Interviewer: The target is the Coenzyme Q-binding protein COQ10 START domain-containing protein from Mycobacteriales.

Target sequence: MRSVTMSFVLPGIDPGAAFDRIGDFESYPRLTEAVVAVEVAPGDVGEVRSSWTVKFRKGLLRWTEHDVLDREAGTIEFTQLEGDFEVFDGTWRIGRTEDGASVVFDARFDLGIPSLADILDPVAEGALRENIALILSGLFGEIRQPALAVDA

Starting minibinder sequence: SREEQIRRRARLIELGASIVLEEIENGNPKIPRRAIKAAKANGDRLLDKIIDEEFGPGEAAAVRRALARQ

Modelled complex:
């Protein structure tokens, strides 16, 4: 089991707009070559099912997740329903900063291959971190990590 | 289906084994020495060992047949 936390600052971006862009999952294949396909099916109000095909080295990871999008709270929660992971769930949290928006991505995952996990799961974590950063950069251009986002 | 689930898991294990071998070959310094030892001890049989560890005997045979046909 691996836990991932990433934090970003989006200068000049309205938090509501950031939420809407991050929640537009079907746009992701145009933002990074790593996301091959996304299909979204509607559910109850504020809920969708999204099905993902994502590159992982010379192969693919595929899964379907349940997503709960709460615009008022600024949260998108997801849980894998079926797919290649043993565990994959997490939360996007979008908030307001003085200069724009903040984004916190929290996730946990397990590929479910214990005999390989010492080597394989760190590789998968690196890919996830890179993909999240590429998605946010593609959506918003300029992004900053809070530790490096020092106001001049 | 169960057959689809077995193929999915087998494919993931095959991919994972290839990535592990690449990381060892490329000399990734973050790899624990015990993991390098285990992979080298199995050599060409790494995938076979993983299949035996991750599947029961009946399913392991089905997995091997599915991988051989790809």
């Amino acid at each position: 089991m691996r836990s991932v936390t990433m934090s970003f600052v989006l200068p000049g971006i309205d938090p509501g707009a950031a939420f809407d862009r991050i929640g537009d999952f079907e746009s992701y294949p145009r933002l990074t070559e790593a996301v091959v396909a996304v299909e979204v099916a509607p559910g109850d109000v504020g809920e969708v099912r999204s099905s993902w095909t994502v590159k992982f080295r010379k192969g693919l990871l595929r899964w379907t997740e349940h997503d709960v999008l709460d615009r008022e709270a600024g949260t998108i929660e997801f849980t894998q329903l079926e797919g290649d992971f043993e565990v994959f769930d997490g939360t996007w949290r979008i908030g307001r900063t003085e200069d724009g928006a903040s984004v916190v991505f929290d996730a946990r995952f397990d590929l479910g291959i214990p005999s390989l996990a010492d080597i394989l799961d760190p590789v998968a974590e690196g890919a996830l971190r890179e993909n999240i950063a590429l998605i946010l950069s593609g959506l918003f251009g300029e992004i900053r990590q809070p530790a490096l986002a020092v106001d001049a | 289906s169960r057959e689809e689930q077995i193929r999915r898991r087998a494919r993931l294990i095959e991919l994972g084994a290839s990535i592990v071998l690449e990381e060892i070959e490329n000399g990734n310094p973050k790899i624990p020495r015990r993991a390098i030892k285990a992979a080298k001890a199995n050599g060409d049989r790494l995938l076979d060992k993983i299949i035996d560890e991750e599947f029961g005997p009946g399913e392991a045979a089905a997995v091997r047949r599915a991988l051989a046909r790809q």

Designer: All structures and binding outcomes here are computed predictions, not measurements.

Interviewer: The first mutant carries L15K and P32K. In the binder, L15 on helix 1 rests against target G59, and loop residue P32 grazes target D118. Is this bad news for predicted binding?

Designer: Yes, very bad news, so the starting design stays. No reliable bound arrangement emerges. Lysine may be costly to bury, but neither replacement can be blamed separately.

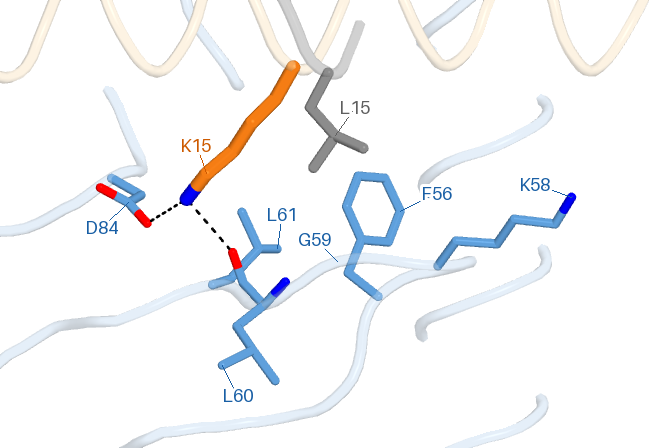
Binder L15K near target G59, L60 and L61, with the old side chain gray, the new one orange and target residues blue. The close-ups each come from a single predicted structure, whose polar contacts are dashed; the text goes by what most predictions agree on, which may be fewer bonds.

Interviewer: Binder N26, on helix 1, has no lasting target contact, and E53, on helix 3, brushes target S115. Do N26R and E53V sacrifice predicted strength?

Designer: No, predicted strength improves, making this the best design so far. R26 sits near the like-charged target R57, and V53 still only brushes S115. Binder R8 gains a salt bridge to target D84, while binder I24 leaves target I119. These contacts don't clearly explain the gain.

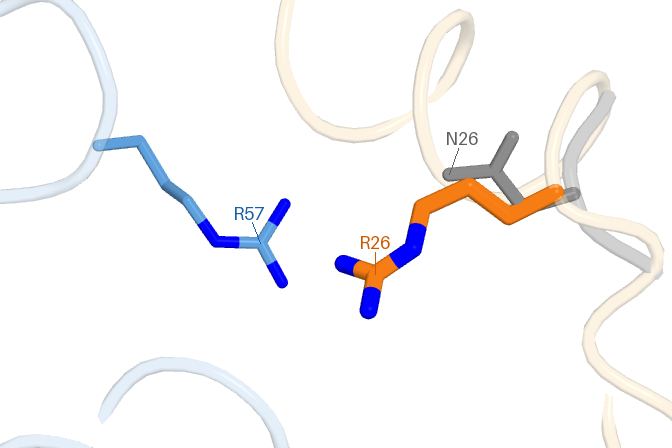
Binder N26R beside target R57.

Interviewer: On helix 1, R11 hydrogen-bonds to the target's L60 backbone and pairs with its D84, while L12 lies against target D84, L111 and I113. True or false: R11Y with L12F boosts predicted affinity.

Designer: False; predicted affinity falls, and both are dropped. F12 adds target L61 to its contacts, but Y11 holds nothing steadily, and binder R8 loses some packing. Losing arginine's polar bonds may outweigh any extra packing from phenylalanine.

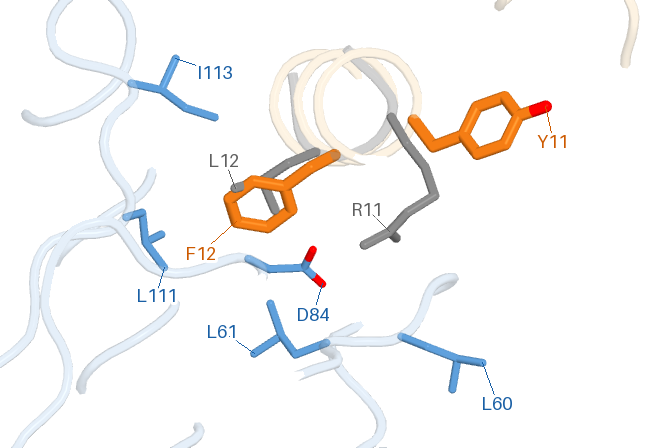
Binder R11Y and L12F with target L60, L61, D84, L111 and I113.

Interviewer: Binder L15 touches target G59. E23, also on helix 1, pairs with target R57 and leans on I119 and V123. E54, on helix 3, touches target I113 and hydrogen-bonds to S115. Are L15Q, E23D and E54I bad news for modelled binding?

Designer: Yes, the mutant fares far worse and is discarded. With no trustworthy placement, the causes are inferred: glutamine makes a greasy contact polar, aspartate has less reach, and isoleucine's side chain cannot hydrogen-bond.

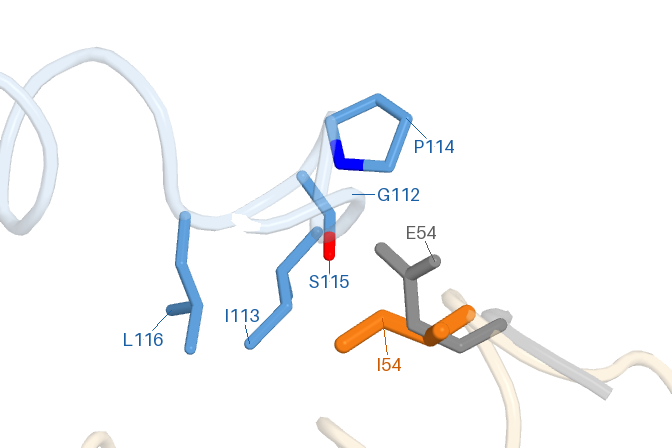
Binder E54I beside target I113, P114 and S115.

Interviewer: Binder V20, on helix 1, meets target L116 and I119; R26 is near target R57; and A35, on helix 2, skims target I119. Do V20E, R26F and A35I sacrifice predicted strength?

Designer: Yes, the predicted loss is large, and none is kept. The binder has no convincing position. A charge against two hydrophobic target residues is a plausible cause, though the other replacements may contribute.

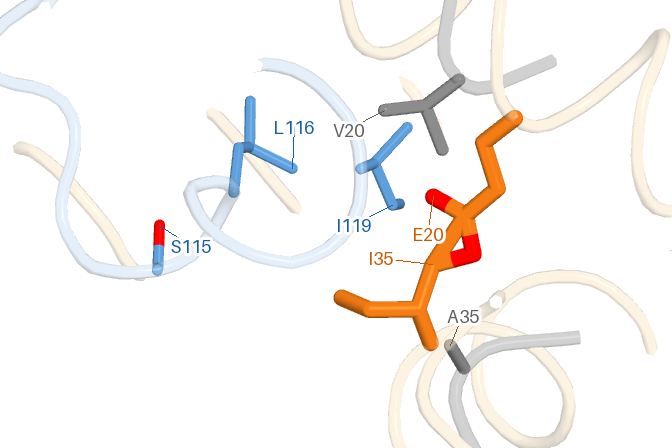
Binder V20E and A35I with target S115, L116 and I119.

Interviewer: Binder L12 contacts target D84, L111 and I113, and the binder's loop residue I31 contacts target I119. True or false: L12I with I31V raises computed affinity.

Designer: True, computed affinity rises, and this becomes the best design so far. I12 keeps target D84 and I113, and V31 keeps target I119. Binder E22 now packs against target K58, and binder P32 against I119. Small changes in hydrophobic shape may let neighbors settle closer.

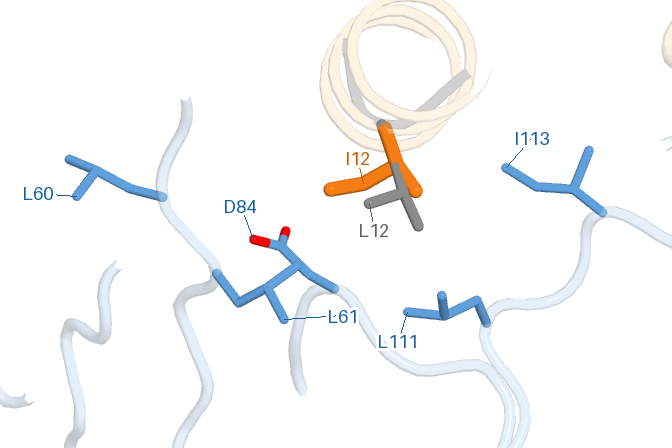
Binder L12I among target L61, D84, L111 and I113.

Interviewer: E22, on helix 1, forms salt bridges with target R57 and K58, and R34, on helix 2, forms one with target D118. Are E22L and R34Y bad news for predicted binding?

Designer: Yes, so both are set aside. L22 has no stable partner, Y34 only grazes target S115 and L116, and binder R8, L15 and V20 each lose a contact. Leucine cannot pair with the target's positive patch, which probably contributes.

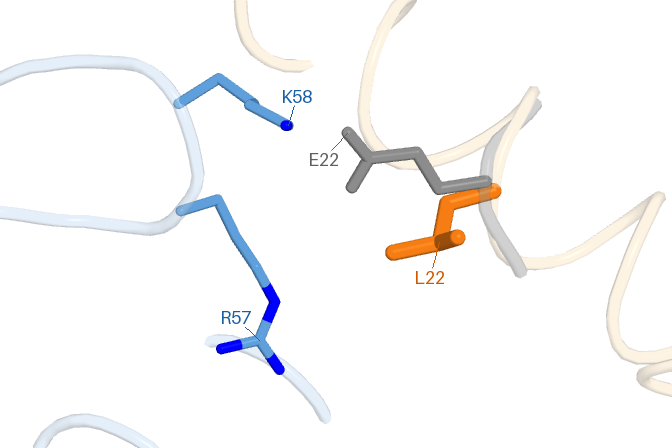
Binder E22L near target R57 and K58.

Interviewer: On helix 3, V53 brushes target S115, while E54 touches target I113 and hydrogen-bonds to the backbone and side chain of S115. Do V53L and E54L sacrifice modelled strength?

Designer: Yes, modelled strength drops, and neither stays. L53 makes no consistent contact, and L54 rests on target P114. That packing seems a poor substitute for glutamate's hydrogen bonds.

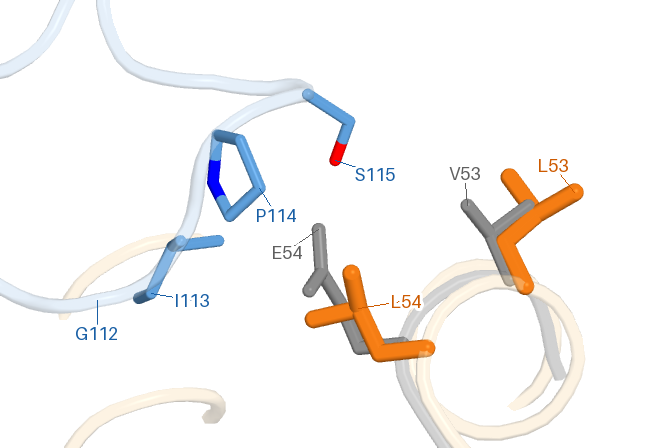
Binder V53L and E54L beside target G112 through S115.

Interviewer: R8, on helix 1, lies along target E82, G83 and D84, pairing with both acids. Binder V20 meets target L116 and I119, and binder E54 bonds to target S115. True or false: R8L, V20D and E54D boost predicted affinity.

Designer: False; predicted affinity falls steeply, and the mutant is rejected. No dependable complex appears. Removing a positive charge, burying an acid and shortening a hydrogen-bonding side chain could each hurt.

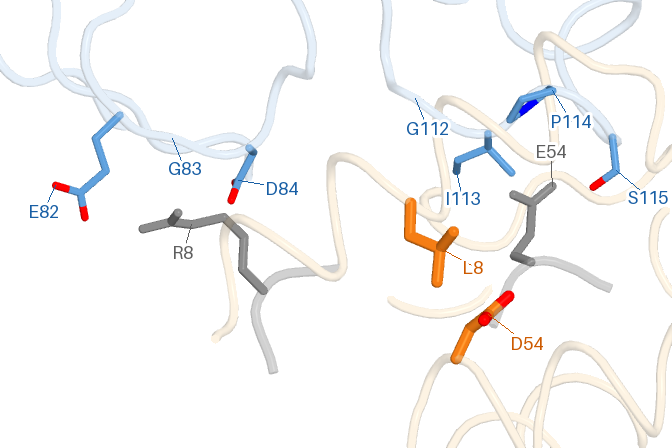
Binder R8L and E54D, laid onto the earlier design's pose, with target E82, D84, I113 and S115.

Interviewer: Binder R8 pairs with target E82 and D84; G16, on helix 1, skims target L116 and L120; and A62, on helix 4, has no regular contact. Are R8E, G16A and A62L bad news for computed binding?

Designer: Yes, and the best design so far stands. A16 packs against target L120, but E8 and L62 engage nothing steadily, and binder R34 loses its bridge to target D118. Repulsion between E8 and the target's acids is the likeliest explanation, though it isn't isolated.

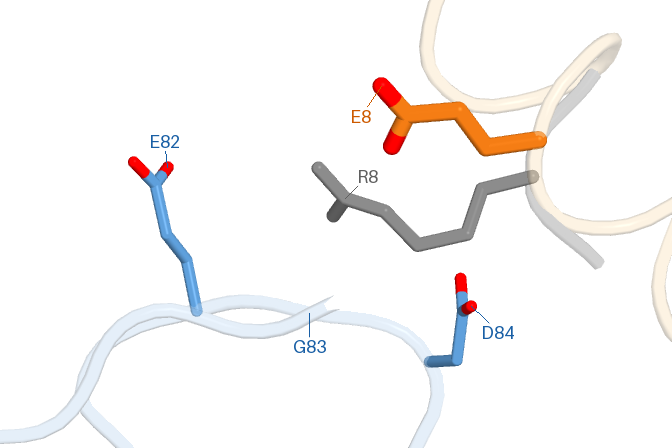
Binder R8E near target E82, G83 and D84.

Interviewer: Binder R8 and R11 both pair with target D84, and binder E54 holds target S115. Do R8Y, R11K and E54M sacrifice predicted strength?

Designer: Yes, predicted strength declines, so none carries forward. Y8 and K11 lose steady contact, M54 moves onto target L116, and binder F55 picks up target I113 and S115. The added packing apparently cannot replace the polar bonds. Lysine keeps the charge at 11 yet disengages, suggesting that arginine's reach and forked tip matter.

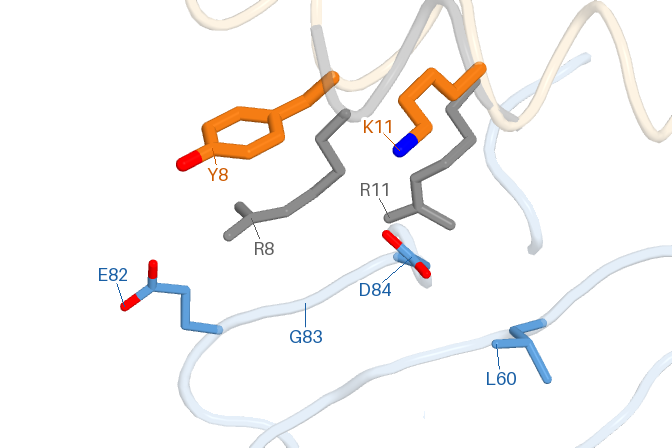
Binder R8Y and R11K with target L60, E82, G83 and D84.

Interviewer: Binder E23 bridges to target R57 and lies against I119 and V123, while binder P32 also touches I119. True or false: E23S with P32F lifts modelled affinity.

Designer: False; modelled affinity drops sharply, and both are abandoned. The binder's placement is uncertain. Serine lacks glutamate's charge and length, and exchanging rigid proline for bulky phenylalanine may disturb the loop.

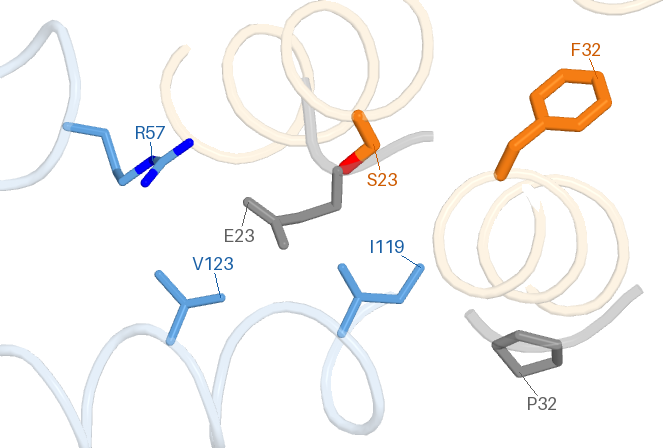
Binder E23S and P32F with target R57, I119 and V123.

Interviewer: On helix 1, E4 has no persistent contact, and I12 sits against target D84 and I113. Are E4S and I12E bad news for predicted binding?

Designer: Yes, very bad, and neither is retained. S4 stays unengaged, while E12 presses its negative charge against target D84 and loses I113. Binder R8, R11 and E22 also shed contacts. Repulsion at a formerly hydrophobic position probably unsettles this region.

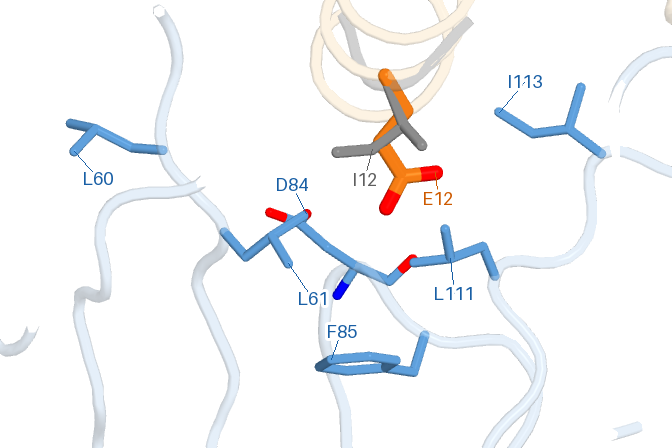
Binder I12E among target L61, D84, F85 and I113.

Interviewer: Binder G16 lightly touches target L116 and L120; I24, on helix 1, has no firm contact; and R34 pairs with target D118. Do G16A, I24L and R34W sacrifice computed strength?

Designer: No, computed strength improves, and all three join the best design so far. A16 meets target L120, W34 trades the salt bridge for packing on target L116, and L24 remains unengaged. Binder K30 reaches target D118, while binder V20 leaves target I119. Better coverage of the target's leucines may explain it, but no single replacement earns the credit, and G16A also appears in an earlier losing mutant.

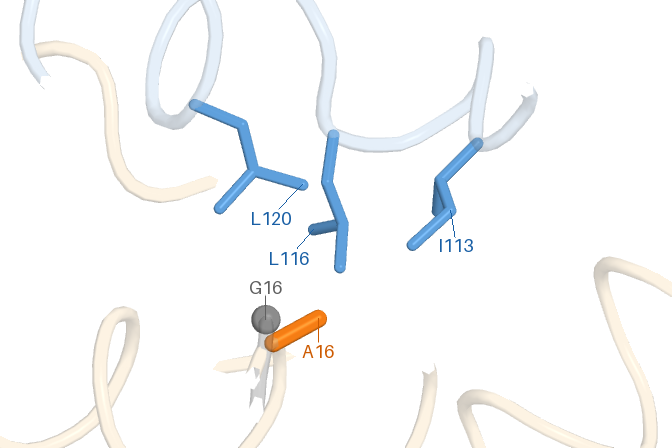
Binder G16A with target I113, L116 and L120.

Interviewer: Binder L15 touches target G59, loop residue K30 touches target D118, and E54 lies on target I113 and P114 while bonding to S115. True or false: L15M, K30L and E54K boost predicted affinity.

Designer: False; predicted affinity goes down, and they are left behind. M15 adds target F56, L60 and L61, and L30 keeps target D118. K54 retains target I113 and bonds to the G112 backbone, which binder R9 releases. Losing the S115 hydrogen bonds may outweigh methionine's broader packing.

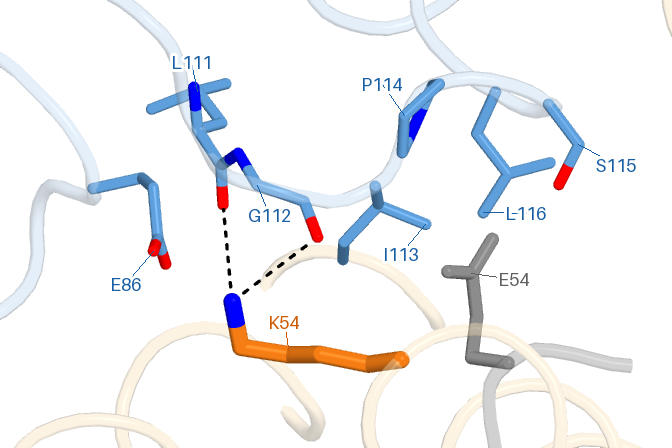
Binder E54K beside target G112, I113, P114 and S115.

Interviewer: K49 on helix 3, and V63 and R65 on helix 4, make no sustained target contact. Are K49E, V63I and R65K bad news for modelled binding?

Designer: No, neither good nor bad. The prediction is about level, and they aren't adopted. The new side chains also stay off the interface, which probably explains why so little changes.

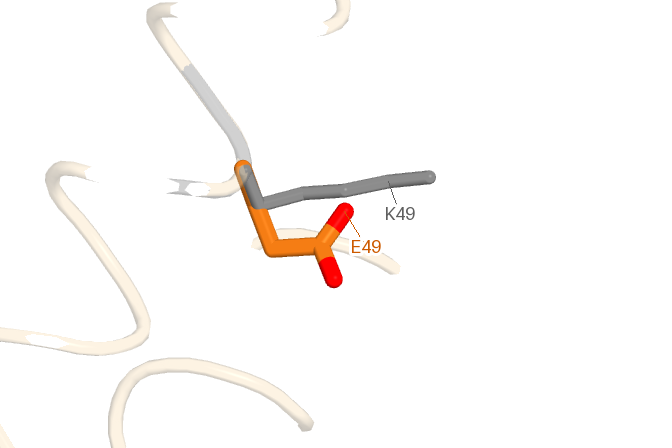
Binder K49E, with no target residue close enough to draw.

Interviewer: Which design is best overall?

Designer: The one carrying L12I, G16A, I24L, N26R, I31V, R34W and E53V. It is predicted to bind far better than the start, with a confidently modelled interface.

Final sequence: SREEQIRRRARIIELAASIVLEELERGNPKVPRWAIKAAKANGDRLLDKIIDVEFGPGEAAAVRRALARQ

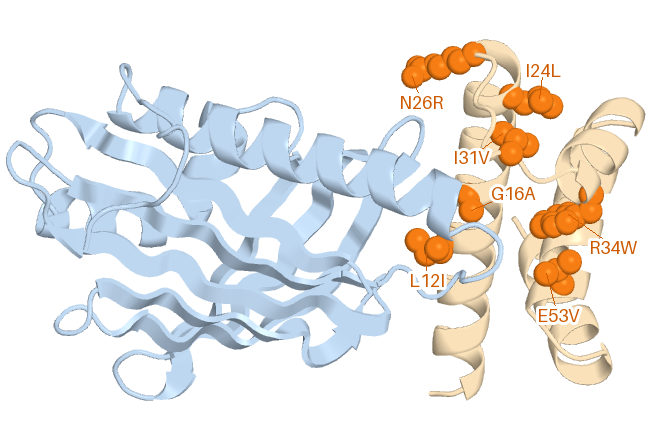
The final complex, with the target pale blue, the binder pale orange and side chains that differ from the start as orange spheres.

Interviewer: What does this target want from a binder?

Designer: The predictions favor a hydrophobic face on helix 1 with charged residues at either end. Binder I12, I13, L15, A16, I19 and V20 form that face, covering target residues including F56, G59, I113, L116, L120 and V123. Binder V31, P32, W34 and I50 extend the cover over target L116 and I119.

At one end, the favored residues are arginines at binder positions 8 and 11, facing the target's acidic E82 and D84 patch. At the other, they are glutamates at 22 and 23, facing its basic R57 and K58 patch. Binder E54 supplies hydrogen bonds to target S115, and every mutant replacing it fares worse, though always alongside other replacements.

The predictions argue against charges at binder positions 12, 15 and 20, and against trading those polar anchors for extra packing. Since the replacements come in groups, the overall pattern is firmer than the verdict on any one position.